Engineer: The target is the HicB-like antitoxin of toxin-antitoxin system domain-containing protein from Providencia, possibly just one domain of it.

Target sequence: MFTYPVKLEKDKATGMYVASCRDLPLMNSVGDSIQCTLQESIHGLVTAVSIEIDEGRTIPSGSKIKNGEYAIPLPEWVATKASLHNAMIESGLQNTE

Starting nanobody, numbered sequentially along the chain: QVQLVESGGGLVQPGGSLRLSCVASGFTVRYYIMNWFRQAPGKEREFVAGVAPGSSYTYYADSVKGRFTVSRDDAKNTVYLQMNSLKPEDTGVYYCKRLGYIGEPDLWGQGTQVTVSS

In silico complex, binder last:
Amino acid sequence: MFTYPVKLEKDKATGMYVASCRDLPLMNSVGDSIQCTLQESIHGLVTAVSIEIDEGRTIPSGSKIKNGEYAIPLPEWVATKASLHNAMIESGLQNTE
Amino acid sequence: QVQLVESGGGLVQPGGSLRLSCVASGFTVRYYIMNWFRQAPGKEREFVAGVAPGSSYTYYADSVKGRFTVSRDDAKNTVYLQMNSLKPEDTGVYYCKRLGYIGEPDLWGQGTQVTVSS
Repeated sequence: MFTYPVKLEKDKATGMYVASCRDLPLMNSVGDSIQCTLQESIHGLVTAVSIEIDEGRTIPSGSKIKNGEYAIPLPEWVATKASLHNAMIESGLQNTE
Repeated sequence: QVQLVESGGGLVQPGGSLRLSCVASGFTVRYYIMNWFRQAPGKEREFVAGVAPGSSYTYYADSVKGRFTVSRDDAKNTVYLQMNSLKPEDTGVYYCKRLGYIGEPDLWGQGTQVTVSS
């Protein structure tokens, strides 16, 4: 399941909210309000997943939500790409490692 | 290794313009939140402008809104700060910063001096 726990923290230096995801270390997004940052988090998740695919790494399932986290799903087309990518890795069809 | 190198600073008269560049090596700026900070003599480093990863979302300190524009050229792996209508209070060392991902430290450039004076 590609729904991820997203955590928002306020950055004192900038006054903006910064979002991160403990399952996808390369995910960041930023916004001037909680709502704006959550909207931008979809873009941040898509970018992080795209990087992991490009690097040939398995896309992890989303972890169980903890207090203070937001559950953000991947867009359907990205989730499909992630599933196909993972299936290719798991089947050993990764070509030239 | 990974590094950020700022350039484009200098001496300029009030009302003038400068364009700062921040060239990245060892990583792709496209995937990071990139910020500009500045530090005047005897003061703490303060936020100036930022640009989100993989998007056109930009944000600014109130003191520079409408005068400064941050941008990114992914093909050149470079972040820019266009500074217009410069004032003496804009004087300081300008630093480019890459905001680290989880488990990754923030990365700072060496800085470039901007002096706004008659």

Analyst: All structures and effects here are computed, and none has been confirmed by experiment.

Engineer: The first variant puts isoleucine in place of the nanobody's Tyr59 in CDR2, and tryptophan in place of Leu99 in CDR3. What happens?

Analyst: It is expected to be a weaker binder than the starting design. Tyr59 originally rests against the target's Met16 and Val30, and Leu99 against its Val18, all hydrophobic strand residues. The variant has no reliable predicted pose, so its new contacts are unknown and neither mutation can be singled out.

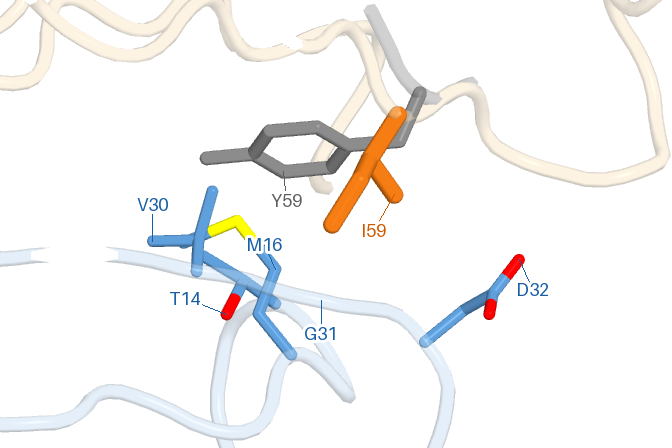
Isoleucine in place of Tyr59 near the target's Met16 and Val30, with the old side chain gray, the new one orange and target residues blue. Here and below, any dashes link polar atoms that lie close in one sampled model; only those that persist from model to model count as bonds in the text.

Engineer: What about valine in place of Tyr57 in CDR2, with asparagine in place of Tyr101 in CDR3?

Analyst: The pair is predicted to be neutral, and the starting design remains the running best. Tyr57 covers the target's Met16, Val30, Gly31 and Cys36 and hydrogen bonds to the Asp32 backbone, whereas valine only meets Glu40. Tyr101 lies along the target's loop from Pro25 to Asn28, bonding to the Leu26 backbone, while asparagine makes a hydrogen bond to Asn28. The contacts don't explain why losing so much packing costs so little.

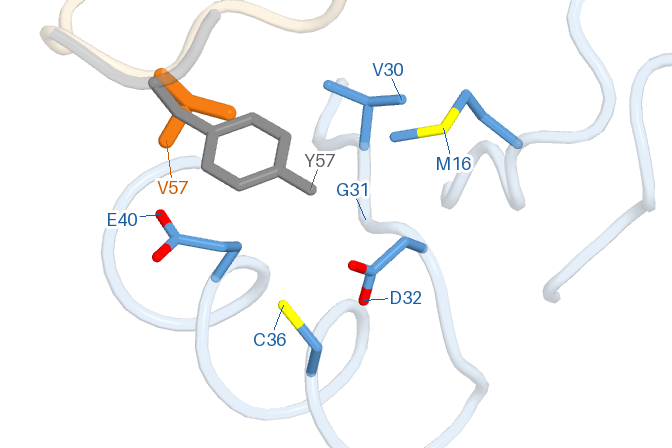
Valine in place of Tyr57, with the target's Val30, Asp32, Cys36 and Glu40.

Engineer: And threonine in place of Tyr59, on its own?

Analyst: Predicted affinity is much lower, and the complex cannot be modelled with confidence. Threonine is short and partly polar, so it probably cannot replace the broad ring that covers the target's Met16 and Val30.

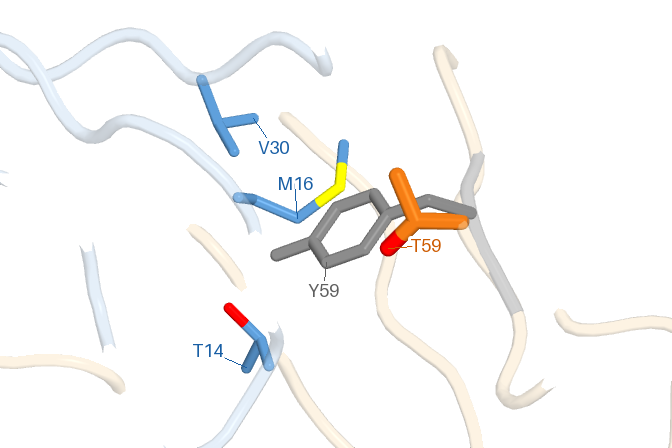
Threonine in place of Tyr59, laid onto the earlier design's pose near the target's Thr14, Met16 and Val30.

Engineer: Suppose CDR3 takes valine in place of Leu99 and phenylalanine in place of Tyr101.

Analyst: The predicted effect is positive, making this the running best. Valine loses leucine's contact with the target's Val18 and only grazes Asn28. Phenylalanine, lacking the hydroxyl, gives up the hydrogen bond to the target's Leu26 backbone but still sits against Leu26 and Asn28. A plain ring may suit that loop by sparing a polar group the cost of leaving water, though the two mutations share the result.

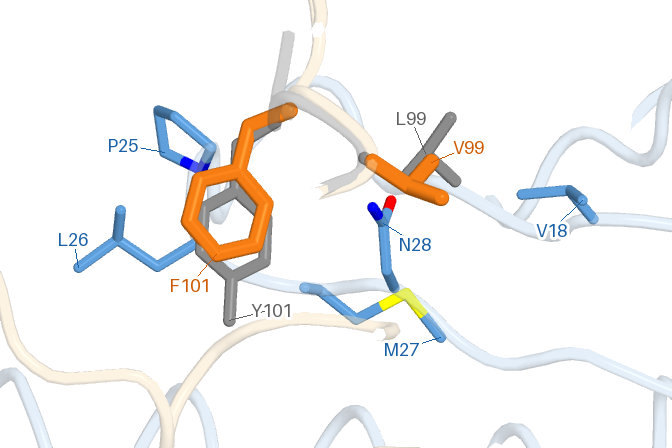
Phenylalanine in place of Tyr101 and valine in place of Leu99, with the target's Val18, Leu26 and Asn28.

Engineer: With those carried forward, what does alanine in place of Pro53 in CDR2 do?

Analyst: It is predicted to be beneficial and joins the running best. Proline just brushes the target's Asn28, and alanine brushes Asn28 and His43. The more telling difference is nearby, where the nanobody's Ser55 now hydrogen bonds to Glu40 and leans on His43, both in a target helix. Removing proline's backbone constraint plausibly lets CDR2 settle against that helix.

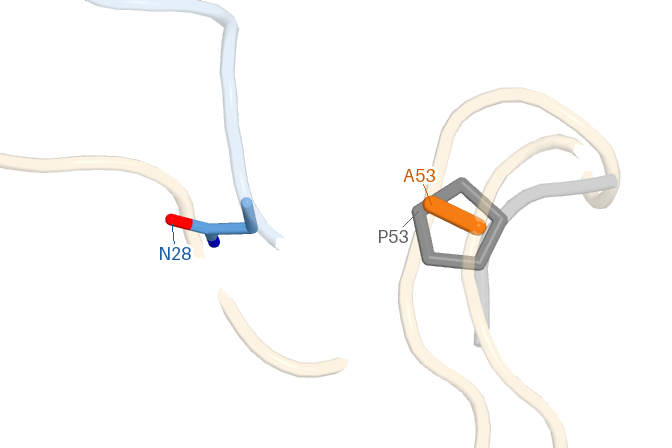
Alanine in place of Pro53, with the target's Asn28.

Engineer: How about threonine in place of Ile33 in CDR1, together with arginine in place of Ser55?

Analyst: That variant is expected to be a much weaker binder. Ile33 lies across the target's Asn28, Ser29 and Val30, and threonine trades that packing for a hydrogen bond to Asn28. Arginine replaces serine's hydrogen bond to the target's Glu40 with a salt bridge and also bonds to His43. The new polar contacts may not repay the lost hydrophobic cover or the added bulk, but this pair doesn't separate those possibilities.

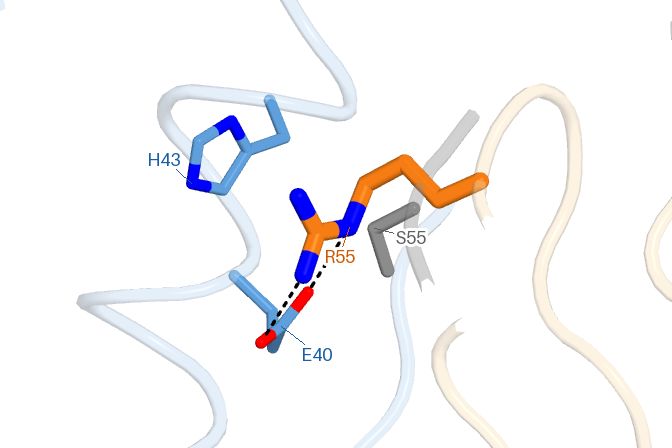
Arginine in place of Ser55, with the target's Glu40 and His43.

Engineer: What if valine in place of Tyr57 is paired with histidine in place of Phe101?

Analyst: The predicted effect is strongly negative. Histidine contacts the target's Pro25, Leu26 and Asn28 and bonds to the Leu26 backbone, where phenylalanine in the running best rests on Leu26. Valine, however, abandons tyrosine's packing and its bond to the target's Asp32 backbone, hardly reaching Glu40. The nanobody's Ser55 also loses its hold on the helix. A loosened CDR2 could be responsible, but the same valine was part of a neutral pair earlier, so the background or the histidine seems to matter.

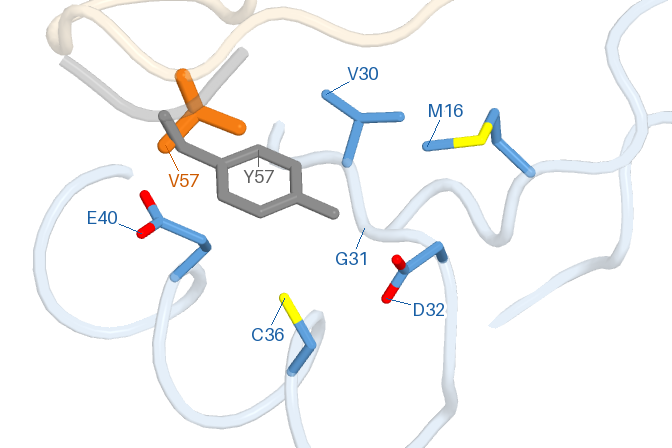
Valine in place of Tyr57, with the target's Val30, Gly31, Asp32, Cys36 and Glu40.

Engineer: Take leucine in place of Val99, restoring the original residue, plus glutamate in place of Pro105 in CDR3.

Analyst: Predicted affinity is higher, and both mutations enter the running best. Valine only skims the target's Asn28, while the longer leucine reaches Val18 again, a natural hydrophobic match. Neither proline nor glutamate at 105 has a steady contact with the target, so any contribution there is presumably indirect, through loop shape or charge. The gain cannot be divided between them.

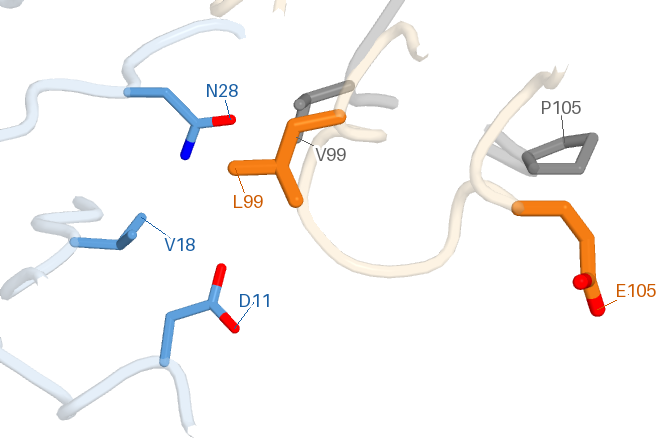
Leucine in place of Val99 and glutamate in place of Pro105, with the target's Asp11, Val18 and Asn28.

Engineer: What happens with tyrosine in place of Ala52 in CDR2?

Analyst: It is predicted to be strongly deleterious. Alanine lightly touches the target's Val30 and Glu40, between a strand and a helix. With tyrosine there is no dependable pose. The light contact might suggest room to grow, but the space is probably too tight for a ring.

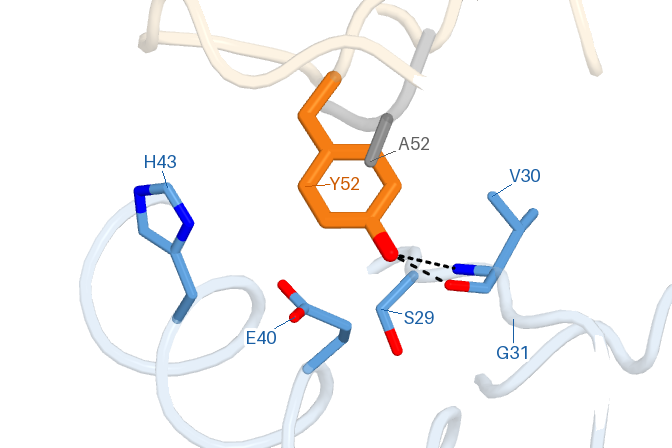
Tyrosine in place of Ala52, with the target's Val30, Glu40 and His43.

Engineer: And glutamate in place of Tyr59?

Analyst: Predicted affinity is far lower. Glutamate still meets the target's Met16 but leaves Val30 and brings its negative charge close to that of Asp32. The nanobody's framework Phe47 picks up a contact with Met16, apparently without making up the loss. Charge repulsion probably adds to the cost of removing the ring.

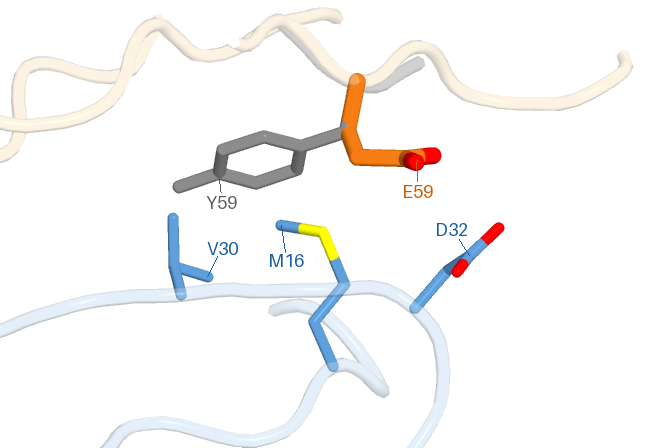
Glutamate in place of Tyr59, with the target's Met16, Val30 and Asp32.

Engineer: What about returning to tyrosine in place of Phe101 and proline in place of Glu105?

Analyst: The predicted effect is negative, so phenylalanine and glutamate stay. Tyrosine keeps the ring's contacts with the target's Leu26 and Asn28, adds Met27 and restores the bond to the Leu26 backbone. The nanobody's Tyr31 also gains the target's Thr47, while position 105 still has no lasting contact. These added contacts don't account for the decline. The predictions prefer Phe101 and Glu105 as a pair, without revealing which matters more.

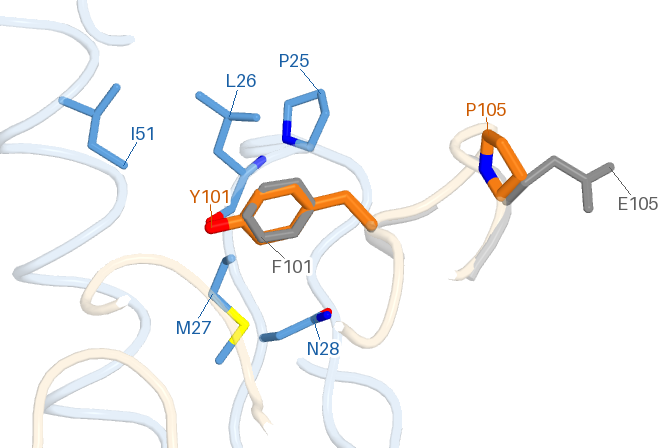
Tyrosine in place of Phe101 and proline in place of Glu105, with the target's Pro25, Leu26, Met27 and Asn28.

Engineer: How does glycine in place of Asn35 in CDR1 fare alongside leucine in place of Tyr57?

Analyst: The variant is expected to be a far weaker binder. Asn35 has only a glancing contact with the target's Thr14, whereas Tyr57 spans Val30, Gly31, Cys36 and Glu40 and bonds to the Asp32 backbone. No trustworthy pose emerges for the variant. Leucine's side chain cannot form that bond, and glycine might loosen the nanobody's own structure, so either could contribute.

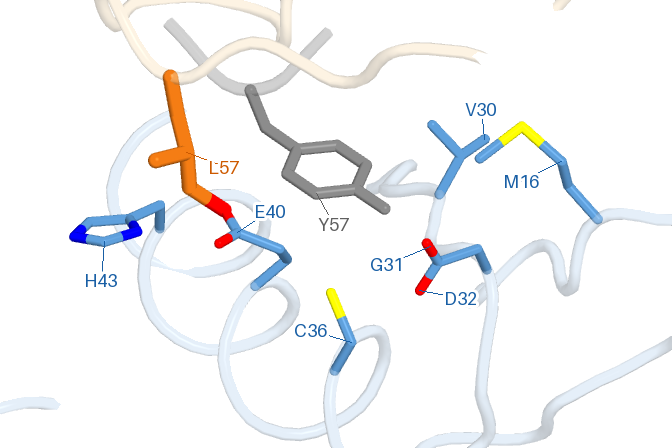
Leucine in place of Tyr57, with the target's Val30, Asp32, Cys36 and Glu40.

Engineer: Does leucine in place of Ile102 in CDR3 make a difference?

Analyst: Yes, the predicted effect is large and negative. Isoleucine sits against Ser20 on a target strand. Leucine keeps that contact and adds Pro25, and the backbone of the nanobody's Tyr31 gains a hydrogen bond to the target's Asn28. Nothing in those contacts explains the drop. One possibility is that isoleucine's branching next to the backbone helps hold CDR3 in shape.

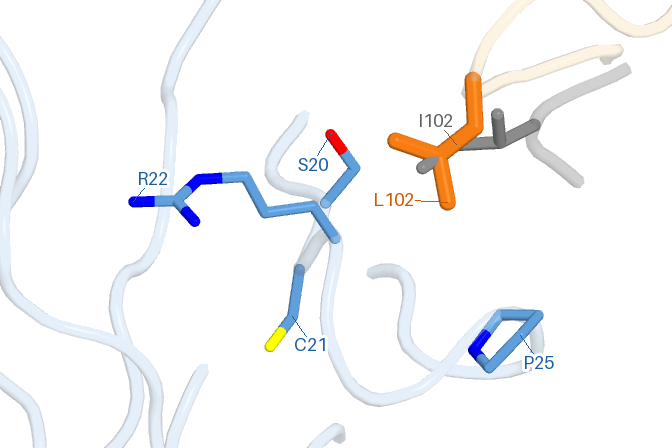
Leucine in place of Ile102, with the target's Ser20 and Pro25.

Engineer: Consider tryptophan in place of Tyr57, with asparagine in place of Gly100 in CDR3.

Analyst: Together they are predicted to be highly deleterious. Tryptophan retains packing on the target's Val30, Gly31 and Cys36 but loses Glu40 and the bond to the Asp32 backbone. The nanobody's Ser55 again comes away from Glu40 and His43. Gly100 just grazes the target's Asn28, and asparagine finds no stable partner. The larger ring may displace CDR2, or CDR3 may need glycine's flexibility.

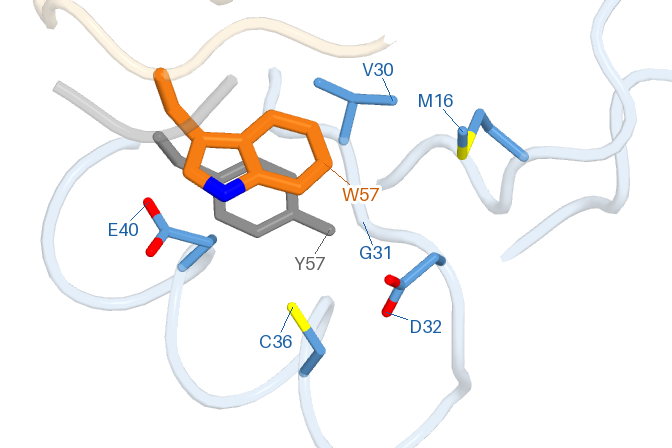
Tryptophan in place of Tyr57, with the target's Val30, Gly31, Asp32, Cys36 and Glu40.

Engineer: What does isoleucine in place of Tyr59 do by itself?

Analyst: Predicted affinity is much lower. Isoleucine keeps the target's Met16 and Val30 and adds Gly31. Around it, the nanobody's Phe37 gains the target's Thr14, Phe47 gains Met16, and Tyr57 makes a new hydrogen bond to Asp32. These contacts offer no clear cause. Since threonine and glutamate also fare poorly, the likely requirement is tyrosine's flat ring, which hydrophobicity alone does not replace.

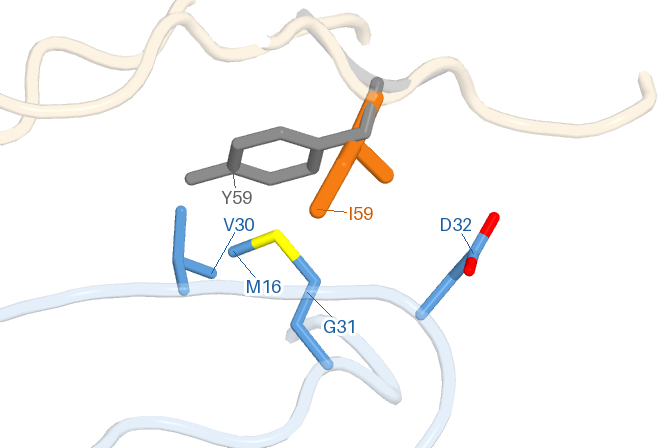
Isoleucine in place of Tyr59, with the target's Met16, Val30, Gly31 and Asp32.

Engineer: And arginine in place of Ser55, with Ile33 left alone?

Analyst: It is expected to be a much weaker binder. Serine hydrogen bonds to the target's Glu40 and rests on His43. Arginine forms a salt bridge with Glu40 and both touches and bonds to His43, so the contacts alone would not foretell this result. Immobilizing and desolvating a long, charged side chain may cost more than those bonds return. Arginine is enough for a large predicted loss, which leaves the earlier threonine at 33 unresolved.

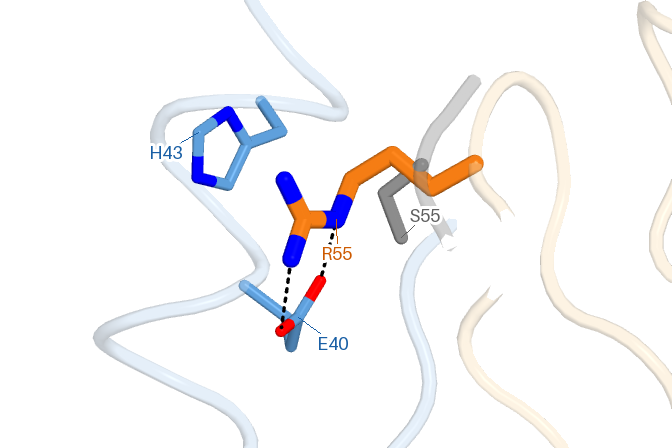
Arginine in place of Ser55, with the target's Glu40 and His43.

Engineer: Which design comes out best overall?

Analyst: The one with alanine in place of Pro53, phenylalanine in place of Tyr101 and glutamate in place of Pro105. Its predicted affinity is far higher than the starting design's, and its interface is modelled with confidence.

Final sequence: QVQLVESGGGLVQPGGSLRLSCVASGFTVRYYIMNWFRQAPGKEREFVAGVAAGSSYTYYADSVKGRFTVSRDDAKNTVYLQMNSLKPEDTGVYYCKRLGFIGEEDLWGQGTQVTVSS

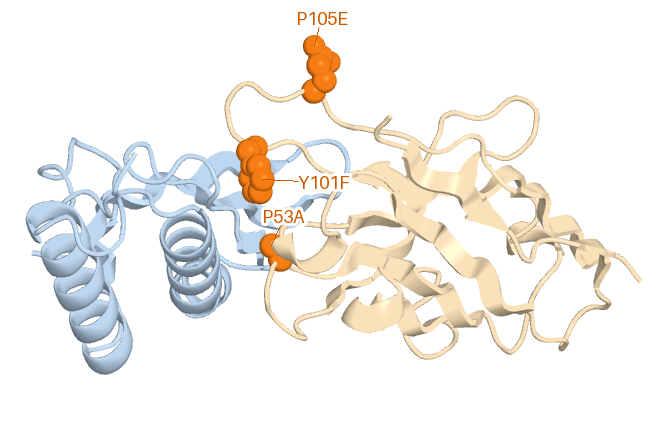
The whole final complex, with the target pale blue, the nanobody pale orange and side chains that differ from the start as orange spheres.

Engineer: So what does this target want from a binder?

Analyst: The predictions favor aromatic and hydrophobic cover over its strands, with small residues beside its helix. In CDR2, they favor Tyr59 on the target's Met16 and Val30, small Ala52 and Ala53, and Ser55 bonding to the target's Glu40. Tyr57 bridges strand and helix and bonds to the target's Asp32 backbone, though it is never changed alone.

In CDR3, the preferred combination has Leu99 on the target's Val18, Phe101 on its Leu26 and Asn28, Ile102 on its Ser20, and Glu105 outside the steady interface. The nanobody's Tyr31, Ile33, Phe37 and Phe47 complete the modelled surface, against the target's Ile51, Asn28 to Val30, Ala13 and Thr14 respectively.

The predictions argue against a bulky ring at 52, arginine at 55, leucine at 102 and giving up the ring at 59, particularly for an acid near the target's Asp32. They also caution that an extra hydrogen bond or salt bridge need not improve a design.